# Designing a minibinder for a bacterial SCP2 domain-containing protein

Target: MTQETKVKATFPSIEWFNALRDIINDDDAYKHIGTCDAVVGVKVPEAKKYFILTFEAFEVLEAKVVSETEAEDSDFWLEMPYERWKEMVQNIRDNGKADLHHTLNTIDLEDAEGFARSHDGYRRDAFYRFNQSFQHFFDSSAKIDTQFA

Starting binder: MKMEEILEKIKEVVEKHKGNHAEAYDEFIYMLEKGKPTREDQKNVLDLLKEVNEDLKELIEKVLEKFDNSEDSEYHLLRHMVSFIIQYVIYFRR

Modelled complex:
Amino acid sequence: MTQETKVKATFPSIEWFNALRDIINDDDAYKHIGTCDAVVGVKVPEAKKYFILTFEAFEVLEAKVVSETEAEDSDFWLEMPYERWKEMVQNIRDNGKADLHHTLNTIDLEDAEGFARSHDGYRRDAFYRFNQSFQHFFDSSAKIDTQFA
Amino acid sequence: MKMEEILEKIKEVVEKHKGNHAEAYDEFIYMLEKGKPTREDQKNVLDLLKEVNEDLKELIEKVLEKFDNSEDSEYHLLRHMVSFIIQYVIYFRR
């Protein structure tokens, strides 16, 4: 008798982002969105965890652990309190994809300081331009068993 | 440009690009930059979208608040609005 289980990974961790990367790179629906070319920082300051995600053409080329300063060396970085990250990930899990109130675009709209940040406004354009690709990446977390630390 | 024309154009551009967000975004940004829509034109589009879907009403009010209170250029707020509308058409209306 065989039992299939979702990959377990703690948010935030490199294992979590690599699990999404593996899902995305094997996902025909993601490839049909079109190409995406961006370097995206991720900051979860309360957990002191920082990452770079590299989107290239039809793949997420790399996810890696970096310093806080290195996460800002990106086209833009995504930053919000841990509880907002958790709320988003739980919504995706419970709904199968982000609902209208938990998309990256809506979270950025509702955040007084902005969820997507950059040192260069022209580079931040990548967030808006490739938004569907980024949303699909995070929506793939519905396919893993996320543990919250 | 009339409000009905803007909404129909959004749908046409999204269909033309087969739901490709980035391609639709690039075409819309190009068209808007050529048309140089006034702040009032932008608010009228948002007001019409509120009539289409009650769930959007609260989010659109937040966009309008950013227009009134932001020191960022209207150019970046316009890009945010375009991305949000394209996402809505692709992701929530389909």

All structures and binding outcomes here are computed predictions, not measurements.

## Trial 1

Q: What does Y25H+L56D+H80D do to the starting binder?

A: Predicted binding is stronger, and this becomes the incumbent. On the binder's helix 2, H25 stays against target Y128 and R129 but loses the tyrosine's hydrogen bond to target D125, which binder Y75 now engages. D56 grazes target L100. D80 keeps contact with target L109 and Y128 but puts a negative charge near target D108. These mixed changes do not explain the gain.

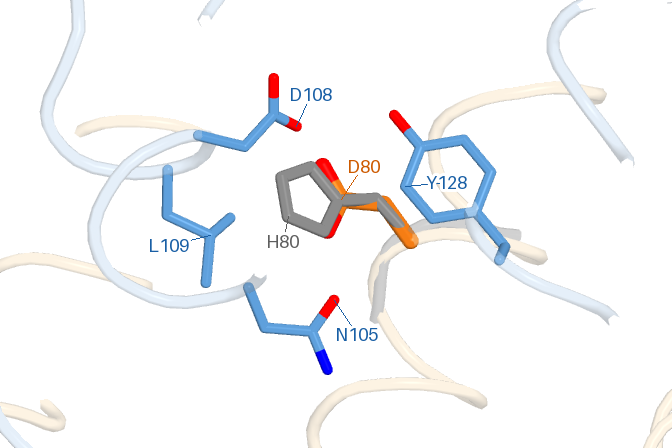
H80D (old side chain gray, new orange) beside target N105, D108, L109 and Y128 (blue). Only one of the repeated predictions is pictured each time, with dashes for its possible hydrogen bonds; the text counts only contacts that most of the models share.

## Trial 2

Q: How does H25Y+F84H+Q87E compare with the incumbent?

A: It comes out far behind in the prediction, although Y25 regains its hydrogen bond to target D125. On helix 5, H84 puts a polar ring against the target's hydrophobic L109, and E87 loses the glutamine's hydrogen bond to target N105. Either could be costly.

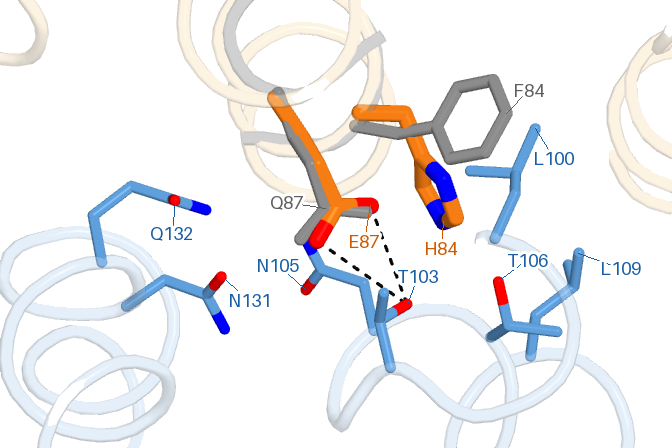
F84H and Q87E with target T103, N105 and L109.

## Trial 3

Q: What happens with R79V alone?

A: The calculation favors it, so it joins the incumbent. The helix 5 arginine formed a salt bridge with target D125; valine instead rests against D125 and Y128. Binder H76 gains contact with target Y122, and binder S83 hydrogen-bonds to the target's Y128 backbone. A compact side chain may let the helix settle closer, outweighing the lost charge pair.

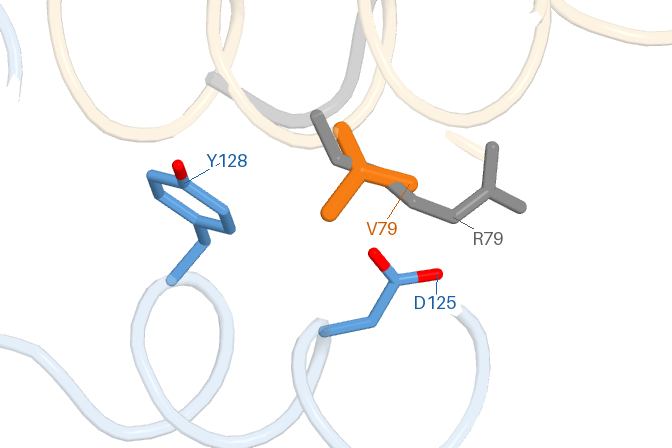
R79V with target D125 and Y128.

## Trial 4

Q: With V79 in place, how does F84H+Q87E fare?

A: It is far less likely to bind, by the model. H84 again meets target N105 and L109, while E87 keeps the glutamine's hydrogen bond to target T103 but loses those to N131 and Q132. The pair is thus costly without H25Y, though neither mutation is isolated.

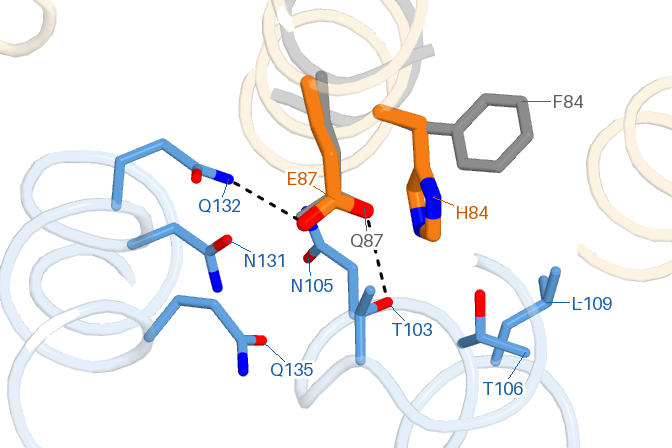
F84H and Q87E with target T103, L109, N131 and Q132.

## Trial 5

Q: What is the effect of H21F+Q87E?

A: The pair is predicted to improve binding and is carried forward. On helix 2, F21 gives up histidine's hydrogen bond to the target's R129 backbone but lies against R129, N131 and Q132, with a backbone hydrogen bond to target I33. E87 hydrogen-bonds to target N105 and Q132. Glutamate is tolerable in this setting, which casts suspicion on F84H in trials 2 and 4.

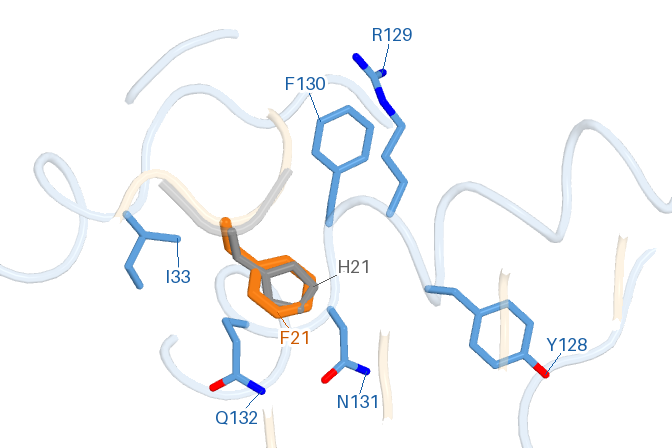
H21F with target I33, R129, N131 and Q132.

## Trial 6

Q: Where does A22I+D72Q+E87N leave the design?

A: Predicted binding is much weaker. The bulkier I22 leaves target R129 and reaches G34 and T35. In a binder loop, Q72 trades aspartate's salt bridge with target R124 for a hydrogen bond. The shorter N87 loses target T103 and N105. Crowding, lost charge and reduced reach are all plausible causes.

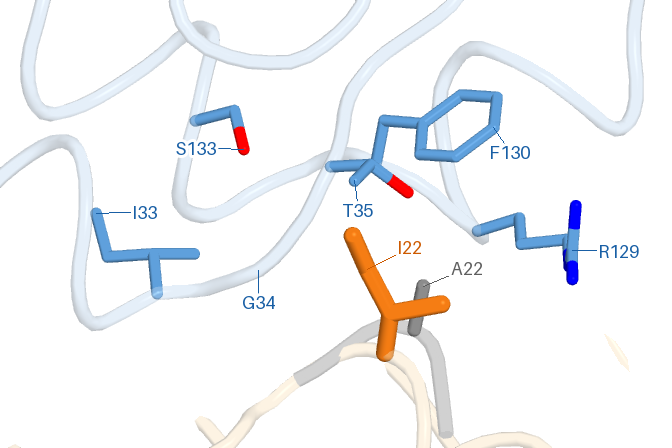
A22I with target G34, T35, R129 and F130.

## Trial 7

Q: How do the aromatic exchanges F21Y+F84Y+Y88F perform?

A: The calculation strongly disfavors them. Y21 loses phenylalanine's contacts with target R129 and N131, Y84 adds target N105 to its L109 contact, and F88 still touches target L100. Binder D72 also loses its salt bridge. The added hydroxyls may fit poorly, but the blame cannot be assigned.

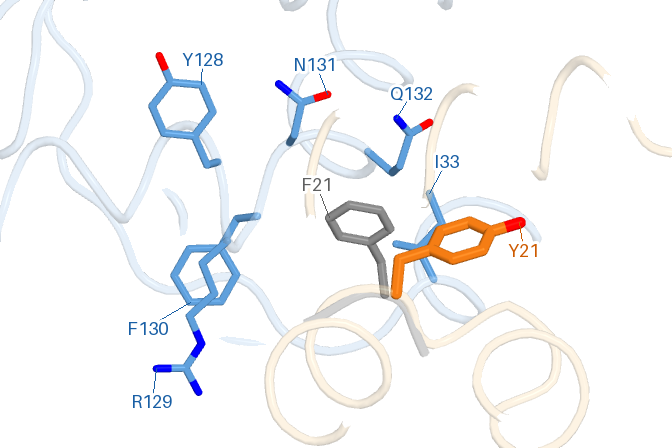
F21Y with target I33, R129, N131 and Q132.

## Trial 8

Q: What follows from D26Y?

A: It is predicted to impair binding. The helix 2 aspartate lay against target R129 and formed a salt bridge with it, whereas tyrosine only brushes it. A neutral ring apparently cannot replace that charge pairing.

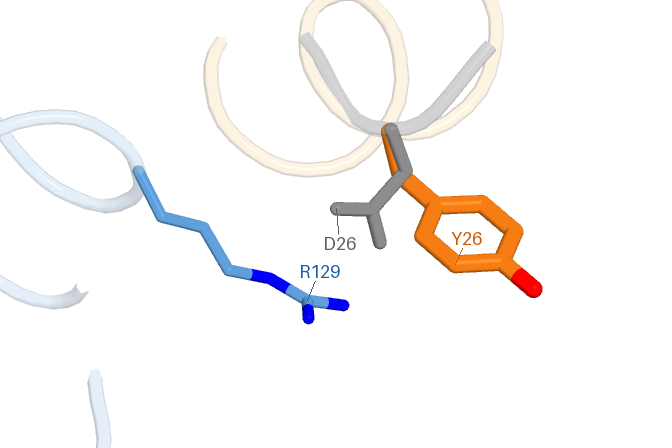
D26Y with target R129.

## Trial 9

Q: How does the model judge K66Y?

A: The mutant falls far behind in the prediction. On helix 4, lysine both touched target L109 and formed a salt bridge with target D108. Tyrosine keeps only the hydrophobic contact. The positive charge probably matters, perhaps especially because binder D80 also lies near D108.

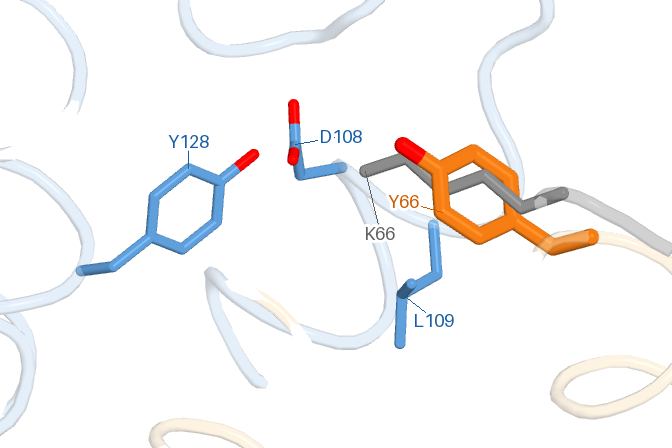
K66Y with target D108 and L109.

## Trial 10

Q: What does K62R do?

A: Predicted binding is essentially unchanged, and the incumbent keeps K62. Both residues reach from helix 4 to form a salt bridge with target E110, suggesting that either long, positive side chain serves.

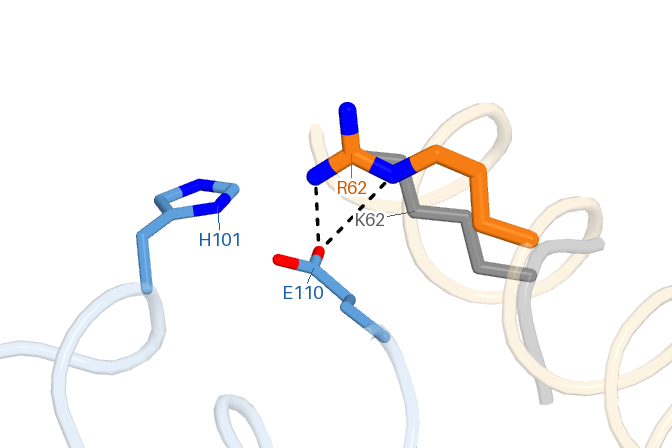
K62R with target H101 and E110.

## Trial 11

Q: What is the outcome of D72E+F92Q?

A: The model rates binding much less likely. E72 preserves the salt bridge with target R124. Near the end of helix 5, F92 covered target D99, L100 and T103; glutamine retains only L100, adding a hydrogen bond to its backbone. Losing the ring is the likelier cause, though it is not tested alone.

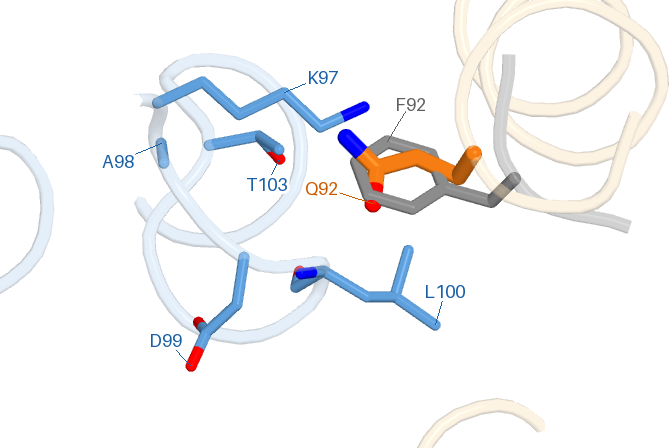
F92Q with target D99, L100 and T103.

## Trial 12

Q: How does H76L+F92E fare?

A: It is heavily disfavored by the calculation, which cannot place the binder reliably. On helix 5, H76 had touched target G121 and Y122 and hydrogen-bonded to D125, a bond leucine's side chain cannot make. E92 might also be repelled by target D99, but the new contacts are unknown.

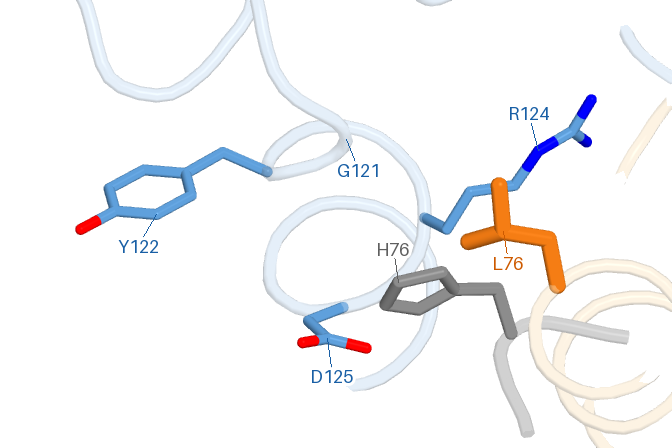
H76L with target G121, Y122 and D125.

## Trial 13

Q: What does D80N+F92K bring?

A: Predicted binding drops sharply. N80 removes the like-charge pairing with target D108 and hydrogen-bonds to target Y128, both seemingly helpful. K92, however, only skims target L100 and loses D99 and T103. The missing phenylalanine probably dominates, leaving the merit of N80 unresolved.

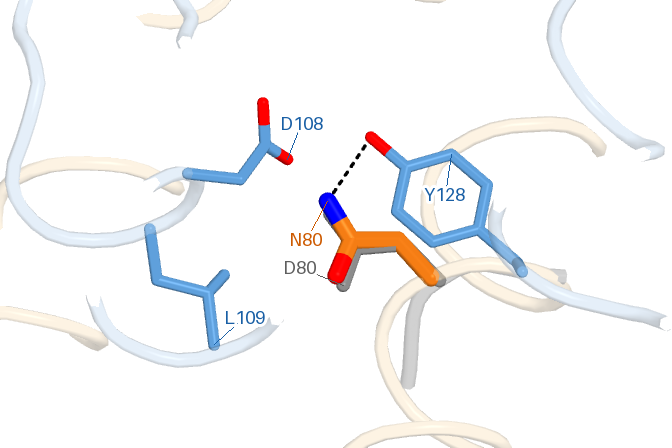
D80N with target D108, L109 and Y128.

## Trial 14

Q: How does D26Y+L59V compare?

A: It trails the incumbent by a wide margin in the prediction. Y26 has no lasting contact with the target, so the R129 salt bridge is gone. On helix 4, V59 keeps leucine's contact with target L100 and adds H101. The drop exceeds that of D26Y alone, suggesting a cost from valine that its contacts do not explain.

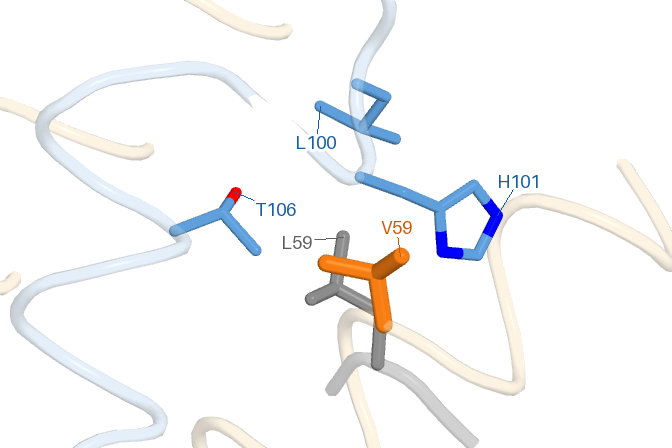
L59V with target L100, H101 and T106.

## Trial 15

Q: What results from F21S?

A: Binding is weaker in the prediction. Serine keeps the backbone hydrogen bond to target I33 and the contact with Q132, but loses R129 and N131. With no other mutation involved, this suggests that the phenylalanine ring contributes by covering that surface.

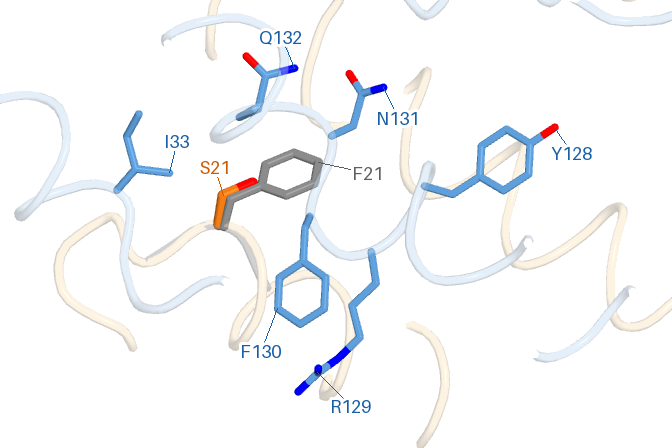
F21S with target I33, R129, N131 and Q132.

## Trial 16

Q: What about H25N+H76I+F92K?

A: The combination is predicted to impair binding severely, and no dependable arrangement of the complex emerges. It replaces the rings that met target R129 (binder H25), D125 (binder H76) and L100 (binder F92). Their separate contributions cannot be read from this result.

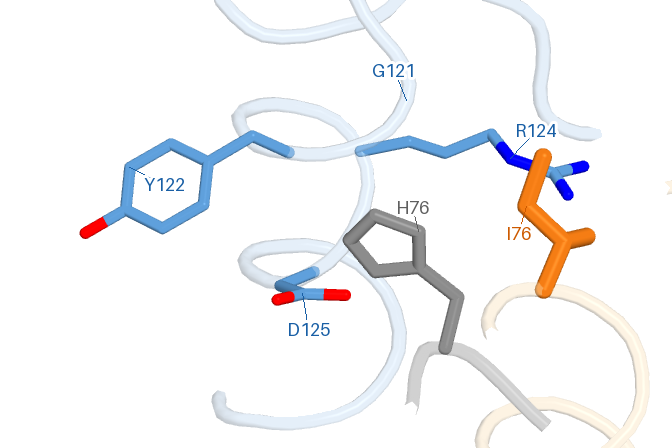
H76I with target G121, Y122 and D125.

## The best design

The incumbent from trial 5 is the best overall. It carries H21F+Y25H+L56D+R79V+H80D+Q87E, has a confidently modelled interface, and is predicted to bind far better than the starting binder.

Final binder: MKMEEILEKIKEVVEKHKGNFAEAHDEFIYMLEKGKPTREDQKNVLDLLKEVNEDDKELIEKVLEKFDNSEDSEYHLLVDMVSFIIEYVIYFRR

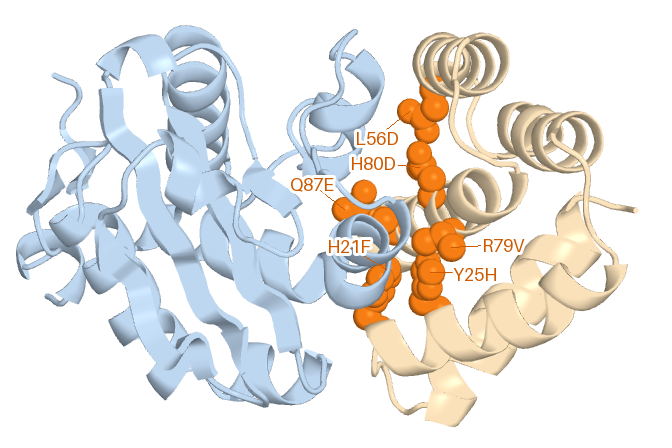
The final complex, with the target pale blue, the binder pale orange and the mutated side chains as orange spheres.

## What this target wants

The predictions favor a binder that combines close-fitting side chains with selected charge pairs, mainly on helices 2, 4 and 5.

Single mutations give the clearest guidance. Binder position 21 prefers phenylalanine to serine against target R129, N131 and Q132. Position 79 prefers compact valine to arginine beside target D125 and Y128, so not every salt bridge is worth keeping. Aspartate at 26, facing target R129, and lysine at 66, facing target D108, are both favored over tyrosine. Position 62 accepts lysine or arginine opposite target E110.

Combined mutations give more tentative support for keeping binder F92 over target D99, L100 and T103, F84 against target L109, L59 against target L100, and H76 beside target D125. The same holds for small A22 near target F130, an acid at 72 facing target R124, and a long polar residue at 87 reaching target N105 and Q132.

The predictions argue against removing the charges at 26 and 66 or shrinking 21. They also caution against more polar replacements at 84 and 92, and aliphatic ones at 76: every design carrying one is predicted to bind far more weakly.